# Side-chain substitutions in a minibinder against an enterococcal Fis-family regulator

The starting design is a helical minibinder of 79 residues, modelled against a Fis-family transcriptional regulator from Enterococcus.

Target sequence: MDFNELLSIYPNASLHALPASEPMLFSFPSKTGYIWIPKAQLSVTEMHLLQHLAEEKTLIHECDTHPWYRLLLLQKPIAITEGNYRIIQIAWNQTQRLDSTSWLEEIRIMMPQLVDAFFVTDQYAILIEKQDAHSFSTNELAGLFLALDGDFDSYSRIYVGYFHPSTVTFYKIFAEEEAIFSFFQSTRRQEAASDLAMLIVSYCTKQALASSYLLHALAAHWFSDSDLPLILTTLWDNQGNISSTAKELFMHRNTLQYKLDKFQQTSLLNLKETNQLFLCQLLIENFIDSVVS

Starting binder sequence: SSPVSRRFLELLERIFDKILDLKRSGDFGRMLDLLDRFVQFIGAFSDSPKFRDNPEVQAALRSYAARSSELRRAFRRFL

The two are predicted to dock like this:
């Protein structure tokens, strides 16, 4: 419904650039700004109806402009050119204003293979990319988004999906990747960029880990009030190599070996066995709040 | 060259100009933080297949890497 049609019903309506701030005015979005109507002229039912129609019109516009919004968020089929596609999710954890129009313009130029790009909320955007020989790697995208953050004075975190063949059920892939990205945002990880390889083990085991008395008890017993979490996490990051671990910790090799030997004596673990070192890493990652990476 | 390459070069220039503005204003903390992000951005693309055969981009990446190293050396005491 355009503003002129509305005036025939509500002659005291007016068109403004901004939503109404006064409590006696009802306002809702239109194509050209915000329509203001005095509440005295509206029933509660009329206000709900006008708001619903404004929201439905916005949704119809998003479907017309962004076909992948229709596929992923409304789960409705769209025409998809044959190929492989990935979804990139971006979130901003800021109160700063982001110029979303300028940001989208910049990203579309930098990534011409994007078949769709849109904001779902003010702080969450989705990019859909068709695979090309020049598609960016996860590392290159991490660098690009750091640069865009510098340009826009913003702080973003991303999830880079892997490429999949086109399908009308792509919304199922998105639903799982959305859950994984939501999990990433709840973690204490400091990385700005993520992908499935980074997150899948922690994501799949989170519920079992959270509910396990055994694992909580082991983590508390082995790692409370010690420097072992830092030592063992560093050892894991160095693939079990003692010399490189000692170098990264700024610790003499003999001191490191003594600390590891003492832990092995009390735990009866062999940290040279990958599965046993991984058990330590899994416990530390999920139950120890003060590890600094 | 391509619109992607041109915009990439413009992004390099804009960020480095911001780094120089922060240096000029004496905000060395923010300058060094942005410089660290800039170095990561350059590093991510130094061996990128997307620009491997683009001499203008490769020359720009090398130039900005050298200029970034010079700034880091000059302001090392604030790191």
């Amino acid at each position: 419904m355009d503003f002129n049609e509305l005036l025939s019903i509500y002659p005291n309506a007016s068109l403004h650039a901004l939503p109404a701030s006064e409590p006696m005015l009802f306002s809702f979005p239109s194509k050209t700004g915000y329509i203001w109507i005095p509440k005295a002229q509206l029933s509660v039912t009329e206000m709900h109806l006008l708001q619903h129609l404004a929201e439905e019109k916005t949704l119809i516009h998003e479907c017309d402009t962004h076909p992948w919004y229709r596929l992923l968020l409304l789960q409705k089929p769209i025409a998809i050119t044959e190929g492989n596609y990935r979804i990139i999710q971006i979130a901003w954890n800021q109160t700063q204003r982001l110029d979303s129009t300028s940001w989208l313009e910049e990203i579309r130029i930098m990534m011409p293979q994007l078949v769709d790009a849109f904001f779902v909320t003010d702080q969450y955007a989705i990019l859909i990319e068709k695979q090309d020989a020049h598609s960016f790697s996860t590392n290159e995208l991490a660098g690009l988004f750091l640069a865009l953050d510098g340009d826009f004075d913003s702080y973003s975190r991303i999830y880079v999906g892997y490429f999949h063949p086109s399908t009308v059920t792509f919304y199922k892939i998105f639903a799982e990747e959305e859950a994984i990205f939501s999990f990433f945002q709840s973690t204490r990880r400091q990385e700005a960029a993520s992908d499935l390889a980074m997150l899948i083990v922690s994501y799949c085991t989170k519920q079992a880990l959270a509910s396990s008395y055994l694992l909580h008890a082991l983590a508390a017993h082995w790692f409370s009030d010690s420097d072992l979490p830092l030592i063992l996490t560093t050892l894991w990051d160095n693939q079990g190599n003692i010399s490189s671990t000692a170098k990264e910790l700024f610790m003499h090799r003999n001191t490191l070996q003594y600390k590891l030997d003492k832990f092995q004596q009390t735990s009866l673990l062999n940290l040279k066995e990958t599965n046993q070192l991984f058990l330590c890493q899994l416990l530390i990652e999920n139950f120890i709040d003060s590890v600094v990476s | 060259s391509s619109p992607v390459s041109r915009r990439f070069l413009e992004l390099l220039e804009r960020i480095f100009d911001k780094i120089l503005d922060l240096k000029r204003s004496g905000d060395f903390g923010r300058m060094l933080d942005l410089l660290d992000r800039f170095v990561q951005f350059i590093g991510a693309f130094s061996d990128s297949p997307k620009f491997r055969d683009n001499p203008e981009v490769q020359a720009a990446l090398r130039s900005y890497a050298a200029r970034s190293s010079e700034l880091r050396r000059a302001f090392r005491r604030f790191l």

Two binder helices lie against a largely helical patch of the target. On helix 1, Val4, Phe8, Leu11 and Ile15 cover target Pro112, Met110 and Ala147, while Arg7, Arg14 and Lys18 reach target Glu106 and Asp151. On helix 2, Phe41 rests on target Gly143, Leu144 and Ala147, and Phe45 on target Phe136, Glu140 and Leu144. The following loop meets target His134, Phe136 and Glu140.

All structures and effects on binding here are computed, not measured. Each step makes one substitution in the best design so far, called the reference.

## Step 1: R37L

With R37L in place, the binder is predicted to fall far below the reference. Arg37, on binder helix 2, lies against target Tyr155, whereas the leucine variant cannot be placed on the target with confidence. A purely hydrophobic side chain may suit this partly polar neighbourhood poorly, but there are no reliable new contacts to test that idea. The starting design remains the reference.

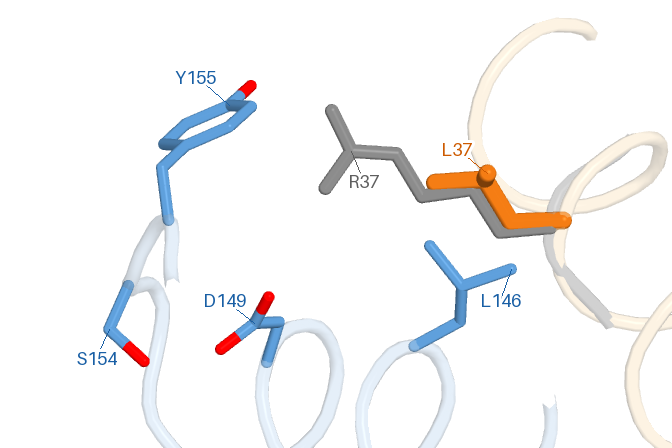
R37L laid onto the earlier pose near target Leu146, Asp149, Ser154 and Tyr155, with the old side chain gray, the new one orange and target residues blue. The close-ups each come from a single predicted structure, whose polar contacts are dashed; only those that persist from model to model count as bonds in the text.

## Step 2: K50A

K50A registers as a predicted improvement on the reference. Lys50, in the binder loop, touches target His134 and Phe136 and hydrogen-bonds to the His134 backbone. Alanine keeps only the Phe136 contact, while binder Ser48 now rests against target Glu140. A short side chain may let the loop settle more closely, outweighing the lost bond. K50A is carried forward.

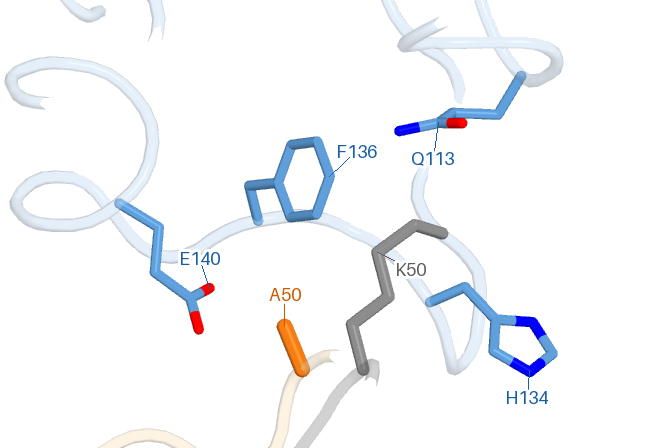
K50A beside target Gln113, His134, Phe136 and Glu140.

## Step 3: A44Y

The computed call for A44Y is that binding goes down. Ala44, on binder helix 2, contacts target Asn139, and tyrosine extends this to Ala142, Gly143 and Leu146. Binder Arg37 and Phe45 also gain contacts, but Phe41 loses target Leu144. The bulky ring may disturb the seating of the helix, so more contacts need not mean a better fit. Ala44 stays.

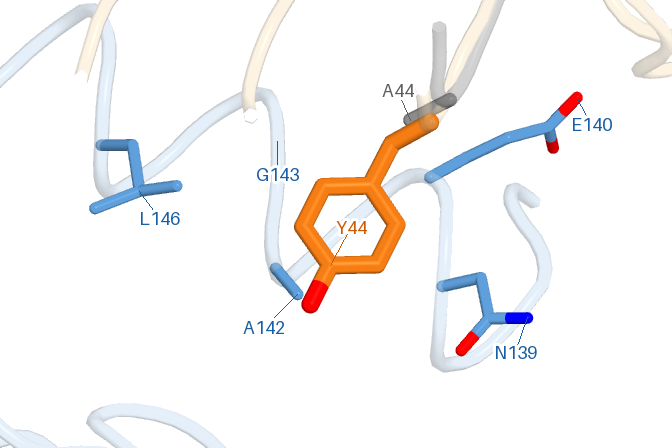
A44Y among target Asn139, Glu140, Ala142, Gly143 and Leu146.

## Step 4: D33G

The expected effect of D33G is weaker binding. In the reference, Asp33 on binder helix 2 hydrogen-bonds to target Tyr155, whereas glycine makes no lasting contact. New salt bridges, from binder Lys18 to target Asp151 and binder Arg37 to target Asp149, do not make up the difference. Both the missing bond and glycine's tendency to loosen helices could contribute. Asp33 is retained.

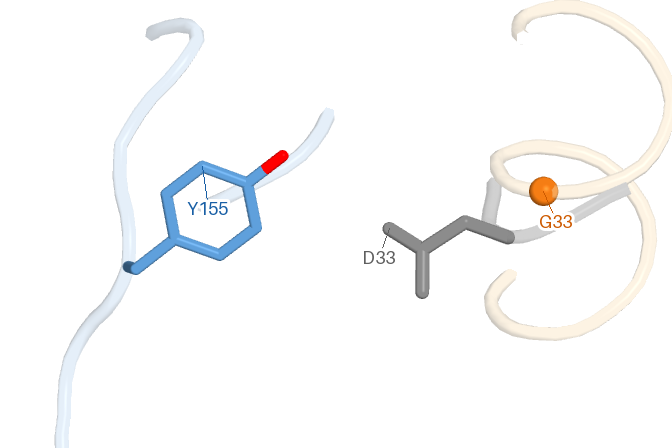
D33G beside target Tyr155.

## Step 5: R14K

If R14K is made, the binder is predicted to bind far worse. Arg14, on binder helix 1, forms salt bridges with target Glu106 and Asp151. Lysine preserves the charge, yet the variant has no dependable pose. Arginine's longer reach and broad guanidinium group probably span the two carboxylates in a way that a single amine cannot. The substitution is dropped.

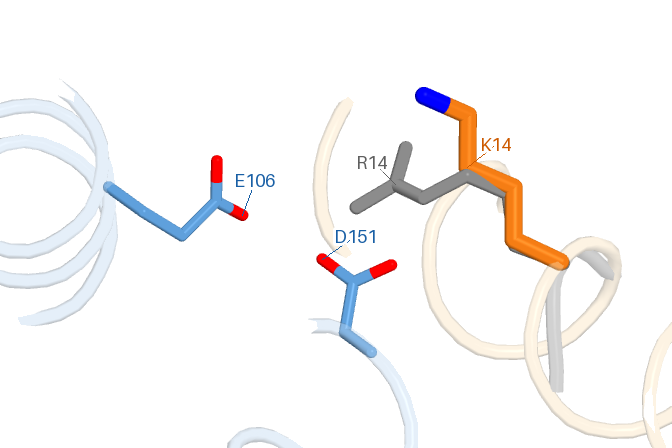
R14K laid onto the earlier pose, with target Glu106 and Asp151.

## Step 6: Q40E

With Q40E in place, the modelled binder underperforms the reference. Either side chain at this helix 2 position lies against target Leu146, but the variant loses the hydrogen bond from binder Asp33 to target Tyr155. An added negative charge may be unwelcome next to an already acidic target helix. Gln40 stays.

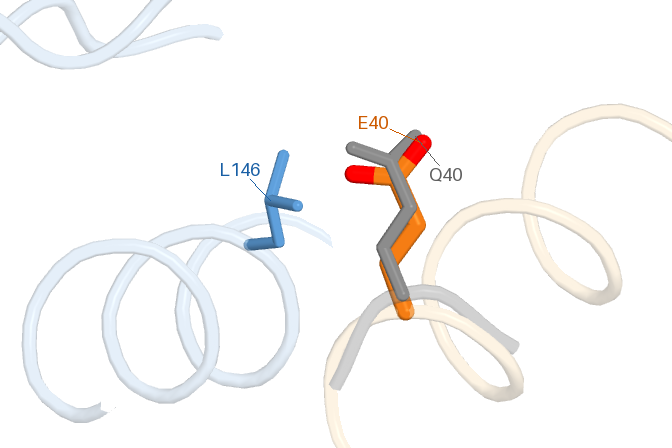
Q40E beside target Leu146.

## Step 7: P49K

P49K comes out as a predicted improvement on the reference. Proline and lysine at this binder loop position both only graze target Glu140, so their contacts do not explain the gain. Releasing proline's backbone constraint might help, as might a positive charge near an acidic surface. P49K joins K50A in the reference.

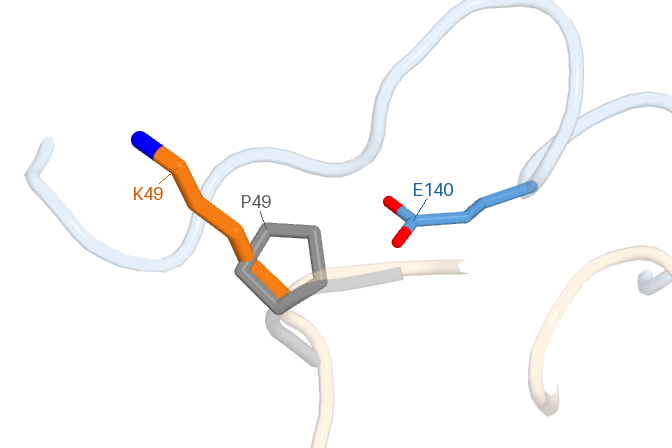
P49K near target Glu140.

## Step 8: S69A

The computed call for S69A is that binding stays about level. Position 69 lies on binder helix 3, where neither serine nor alanine makes sustained contact with the target. Alanine generally favors helices, but no clear benefit shows here. The reference keeps Ser69.

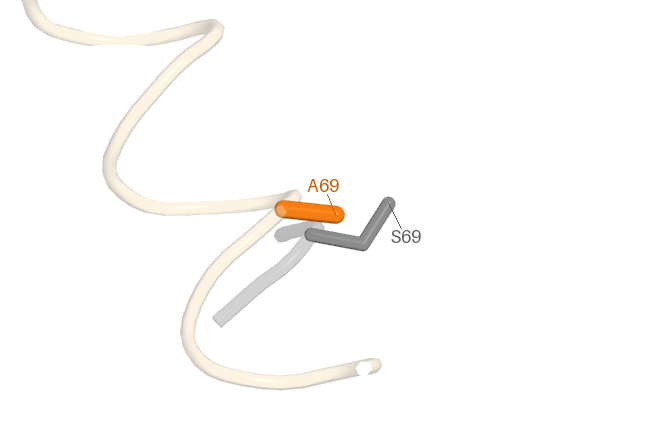
S69A, with no target residue close enough to draw.

## Step 9: F45Y

The expected effect of F45Y is much weaker binding. Phe45, on binder helix 2, sits against target Phe136 and Glu140. With tyrosine the binder adopts a different pose, in which the side chain leaves Phe136, contacts target Asn139 and hydrogen-bonds to the backbone of Asn139 and Glu140. The original site probably cannot accommodate a hydroxyl, which needs both room and a polar partner. Phe45 stays.

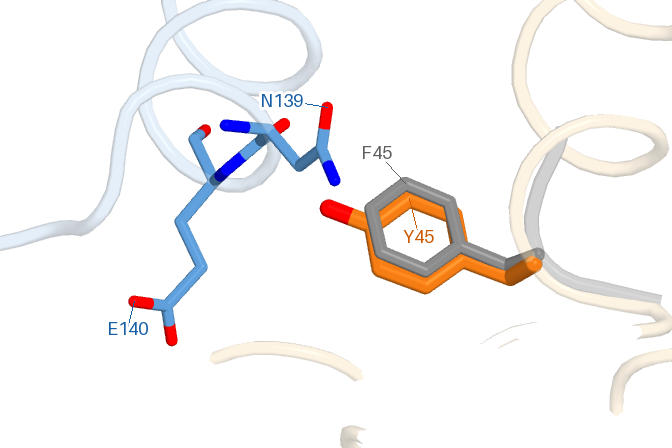
F45Y near target Asn139 and Glu140, with the old binder laid onto the new pose.

## Step 10: A44S

If A44S is made, the binder is predicted to bind worse. Serine keeps alanine's contact with target Asn139 and adds a hydrogen bond to its backbone. That bond may not repay the cost of stripping water from the hydroxyl, and serine is also a poorer helix former. Together with A44Y, this suggests a position suited to a small, nonpolar residue. Ala44 is kept.

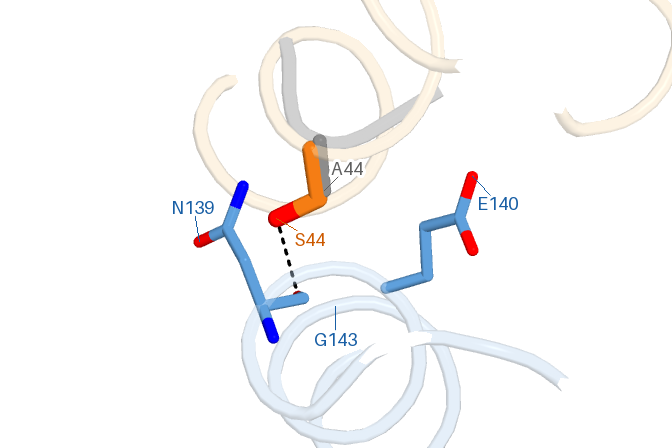
A44S beside target Asn139, Glu140 and Gly143.

## Step 11: R14N

With R14N in place, the modelled binder falls far short of the reference. Short, neutral asparagine loses arginine's salt bridges to target Glu106 and Asp151 and only brushes the latter. Binder Lys18 also loses its salt bridge to target Asp153, and the binder Ala50 backbone its hydrogen bond to target Glu140. Read alongside R14K, this suggests that both arginine's charge and its shape matter. Arg14 stays.

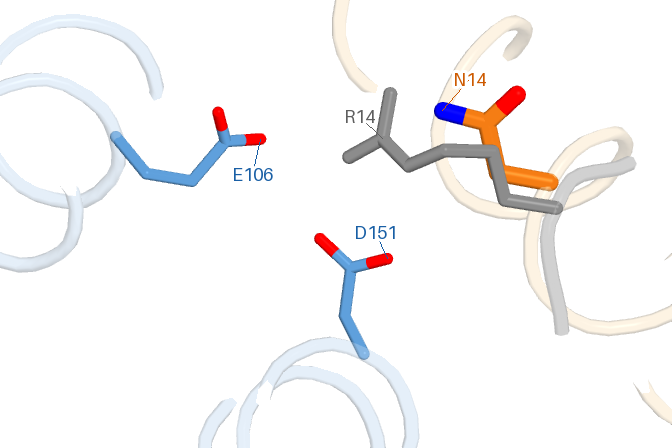
R14N near target Glu106 and Asp151.

## Step 12: I15T

I15T registers as a large predicted regression. Ile15, on binder helix 1, rests on target Ala147, whereas threonine holds no steady contact. Hydrogen bonds from binder Lys18 to the target Asp151 backbone and from the binder Ala50 backbone to target Glu140 also disappear. Threonine is branched like isoleucine but smaller and polar, probably a poor partner for alanine's methyl group. The reference is unchanged.

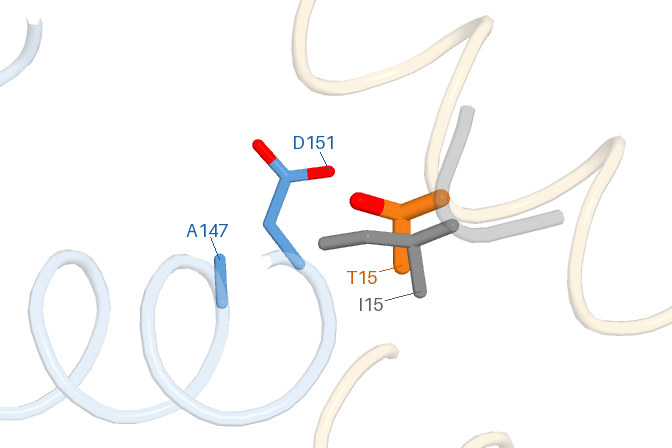
I15T near target Ala147 and Asp151.

## Step 13: R37N

The computed call for R37N is that binding is essentially flat. In the current reference, binder Arg37 lies against target Leu146, and asparagine does the same, so neither length nor charge appears essential. The contrast with leucine suggests a preference for polarity, although that substitution was made before the loop changed. Arg37 is retained.

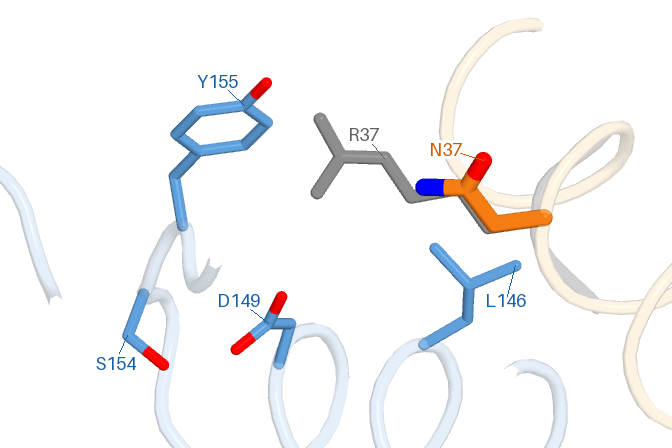
R37N near target Leu146, Asp149, Ser154 and Tyr155.

## Step 14: F45M

The expected effect of F45M is weaker binding. The binder changes pose, and methionine touches target Asn139 in place of phenylalanine's partners, Phe136 and Glu140. The penalty is smaller than with tyrosine, but hydrophobicity alone seems insufficient. Both results point to a flat, wholly nonpolar ring at this position. Phe45 stays.

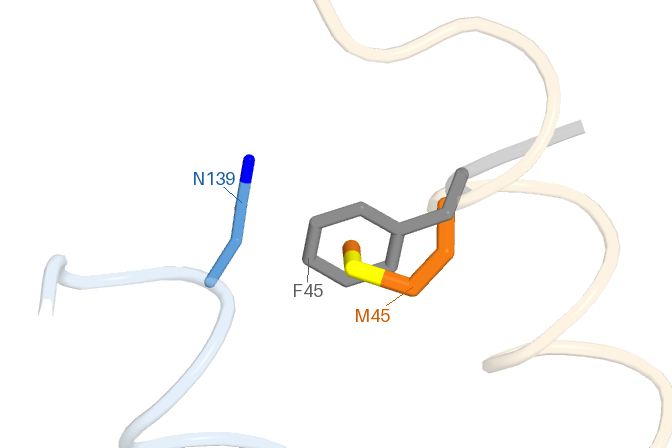
F45M near target Asn139, with the old binder laid onto the new pose.

## Step 15: F8Y

If F8Y is made, the binder is predicted to bind far worse. Phe8, on binder helix 1, presses against target Met110, but tyrosine finds no stable partner and the pose shifts. Binder Val4 leaves target Pro112, and binder Arg7 trades target Glu106 for His134, Phe136 and Glu140. A hydroxyl on this nonpolar patch plausibly displaces the start of the helix. Phe8 is kept.

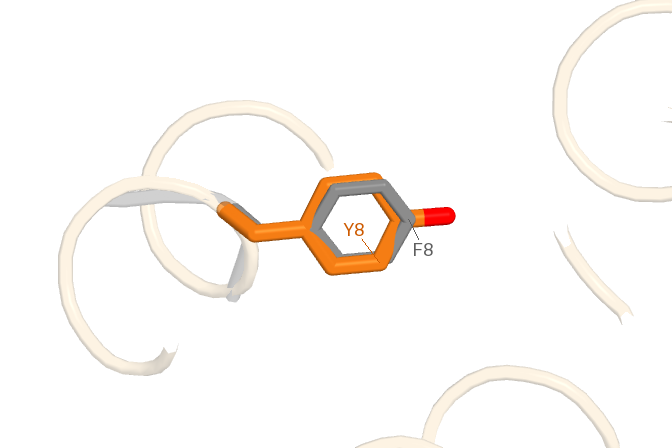
F8Y, with the old binder laid onto the new pose and no target residue close enough to draw.

## Step 16: I15V

With I15V in place, the modelled binder roughly matches the reference. Valine keeps isoleucine's contact with target Ala147 and adds Asp151, while binder Leu11 gains target Leu148. Since valine and threonine are similar in size, the loss with I15T probably reflects polarity more than shortening. With no clear gain, I15V is not carried forward.

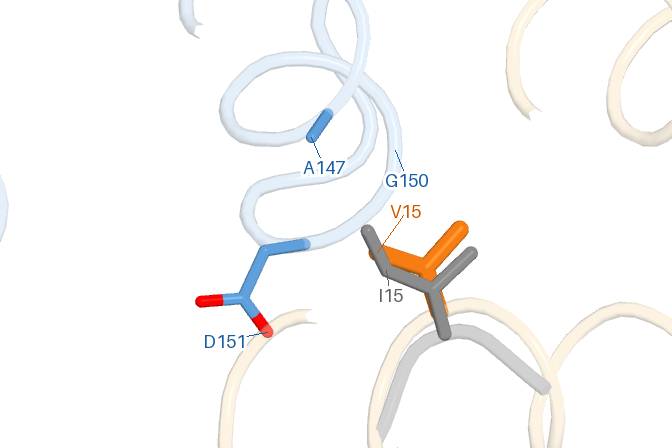
I15V beside target Ala147, Gly150 and Asp151.

## The final design and what the target wants

The best design carries P49K/K50A. It has a confidently modelled interface and is predicted to bind far better than the start.

Final binder sequence: SSPVSRRFLELLERIFDKILDLKRSGDFGRMLDLLDRFVQFIGAFSDSKAFRDNPEVQAALRSYAARSSELRRAFRRFL

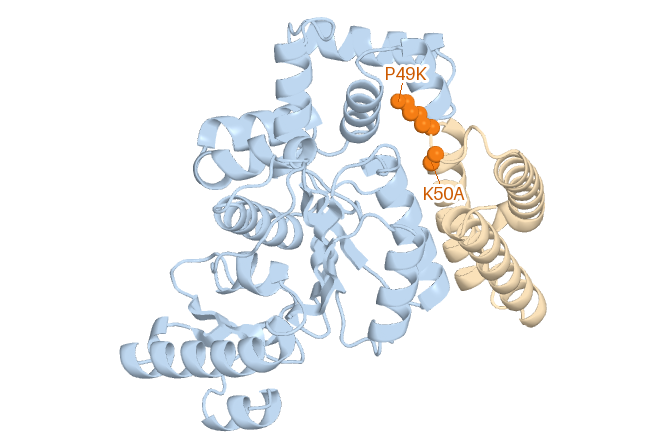
The final complex, with the target pale blue, the binder pale orange and the P49K/K50A side chains as orange spheres.

The predictions favor a nonpolar core on the binder: phenylalanine at position 8 against target Met110, phenylalanine at 45 against target Phe136 and Glu140, isoleucine or valine at 15 against target Ala147, and alanine at 44 against target Asn139. Binder Val4, Arg7, Leu11, Lys18, Phe41 and Ser48 also form the interface, but their preferences are untested.

Around that core, they favor arginine at 14 to bridge target Glu106 and Asp151, aspartate over glycine at 33, a polar residue at 37 and neutral glutamine at 40. The gains come from the loop, with lysine at 49 and alanine at 50. The changes to avoid are hydroxyl groups at 8, 15, 44 and 45, and a flexible chain in place of the ring at 45. Even a seemingly conservative replacement for binder Arg14 is predicted to be costly.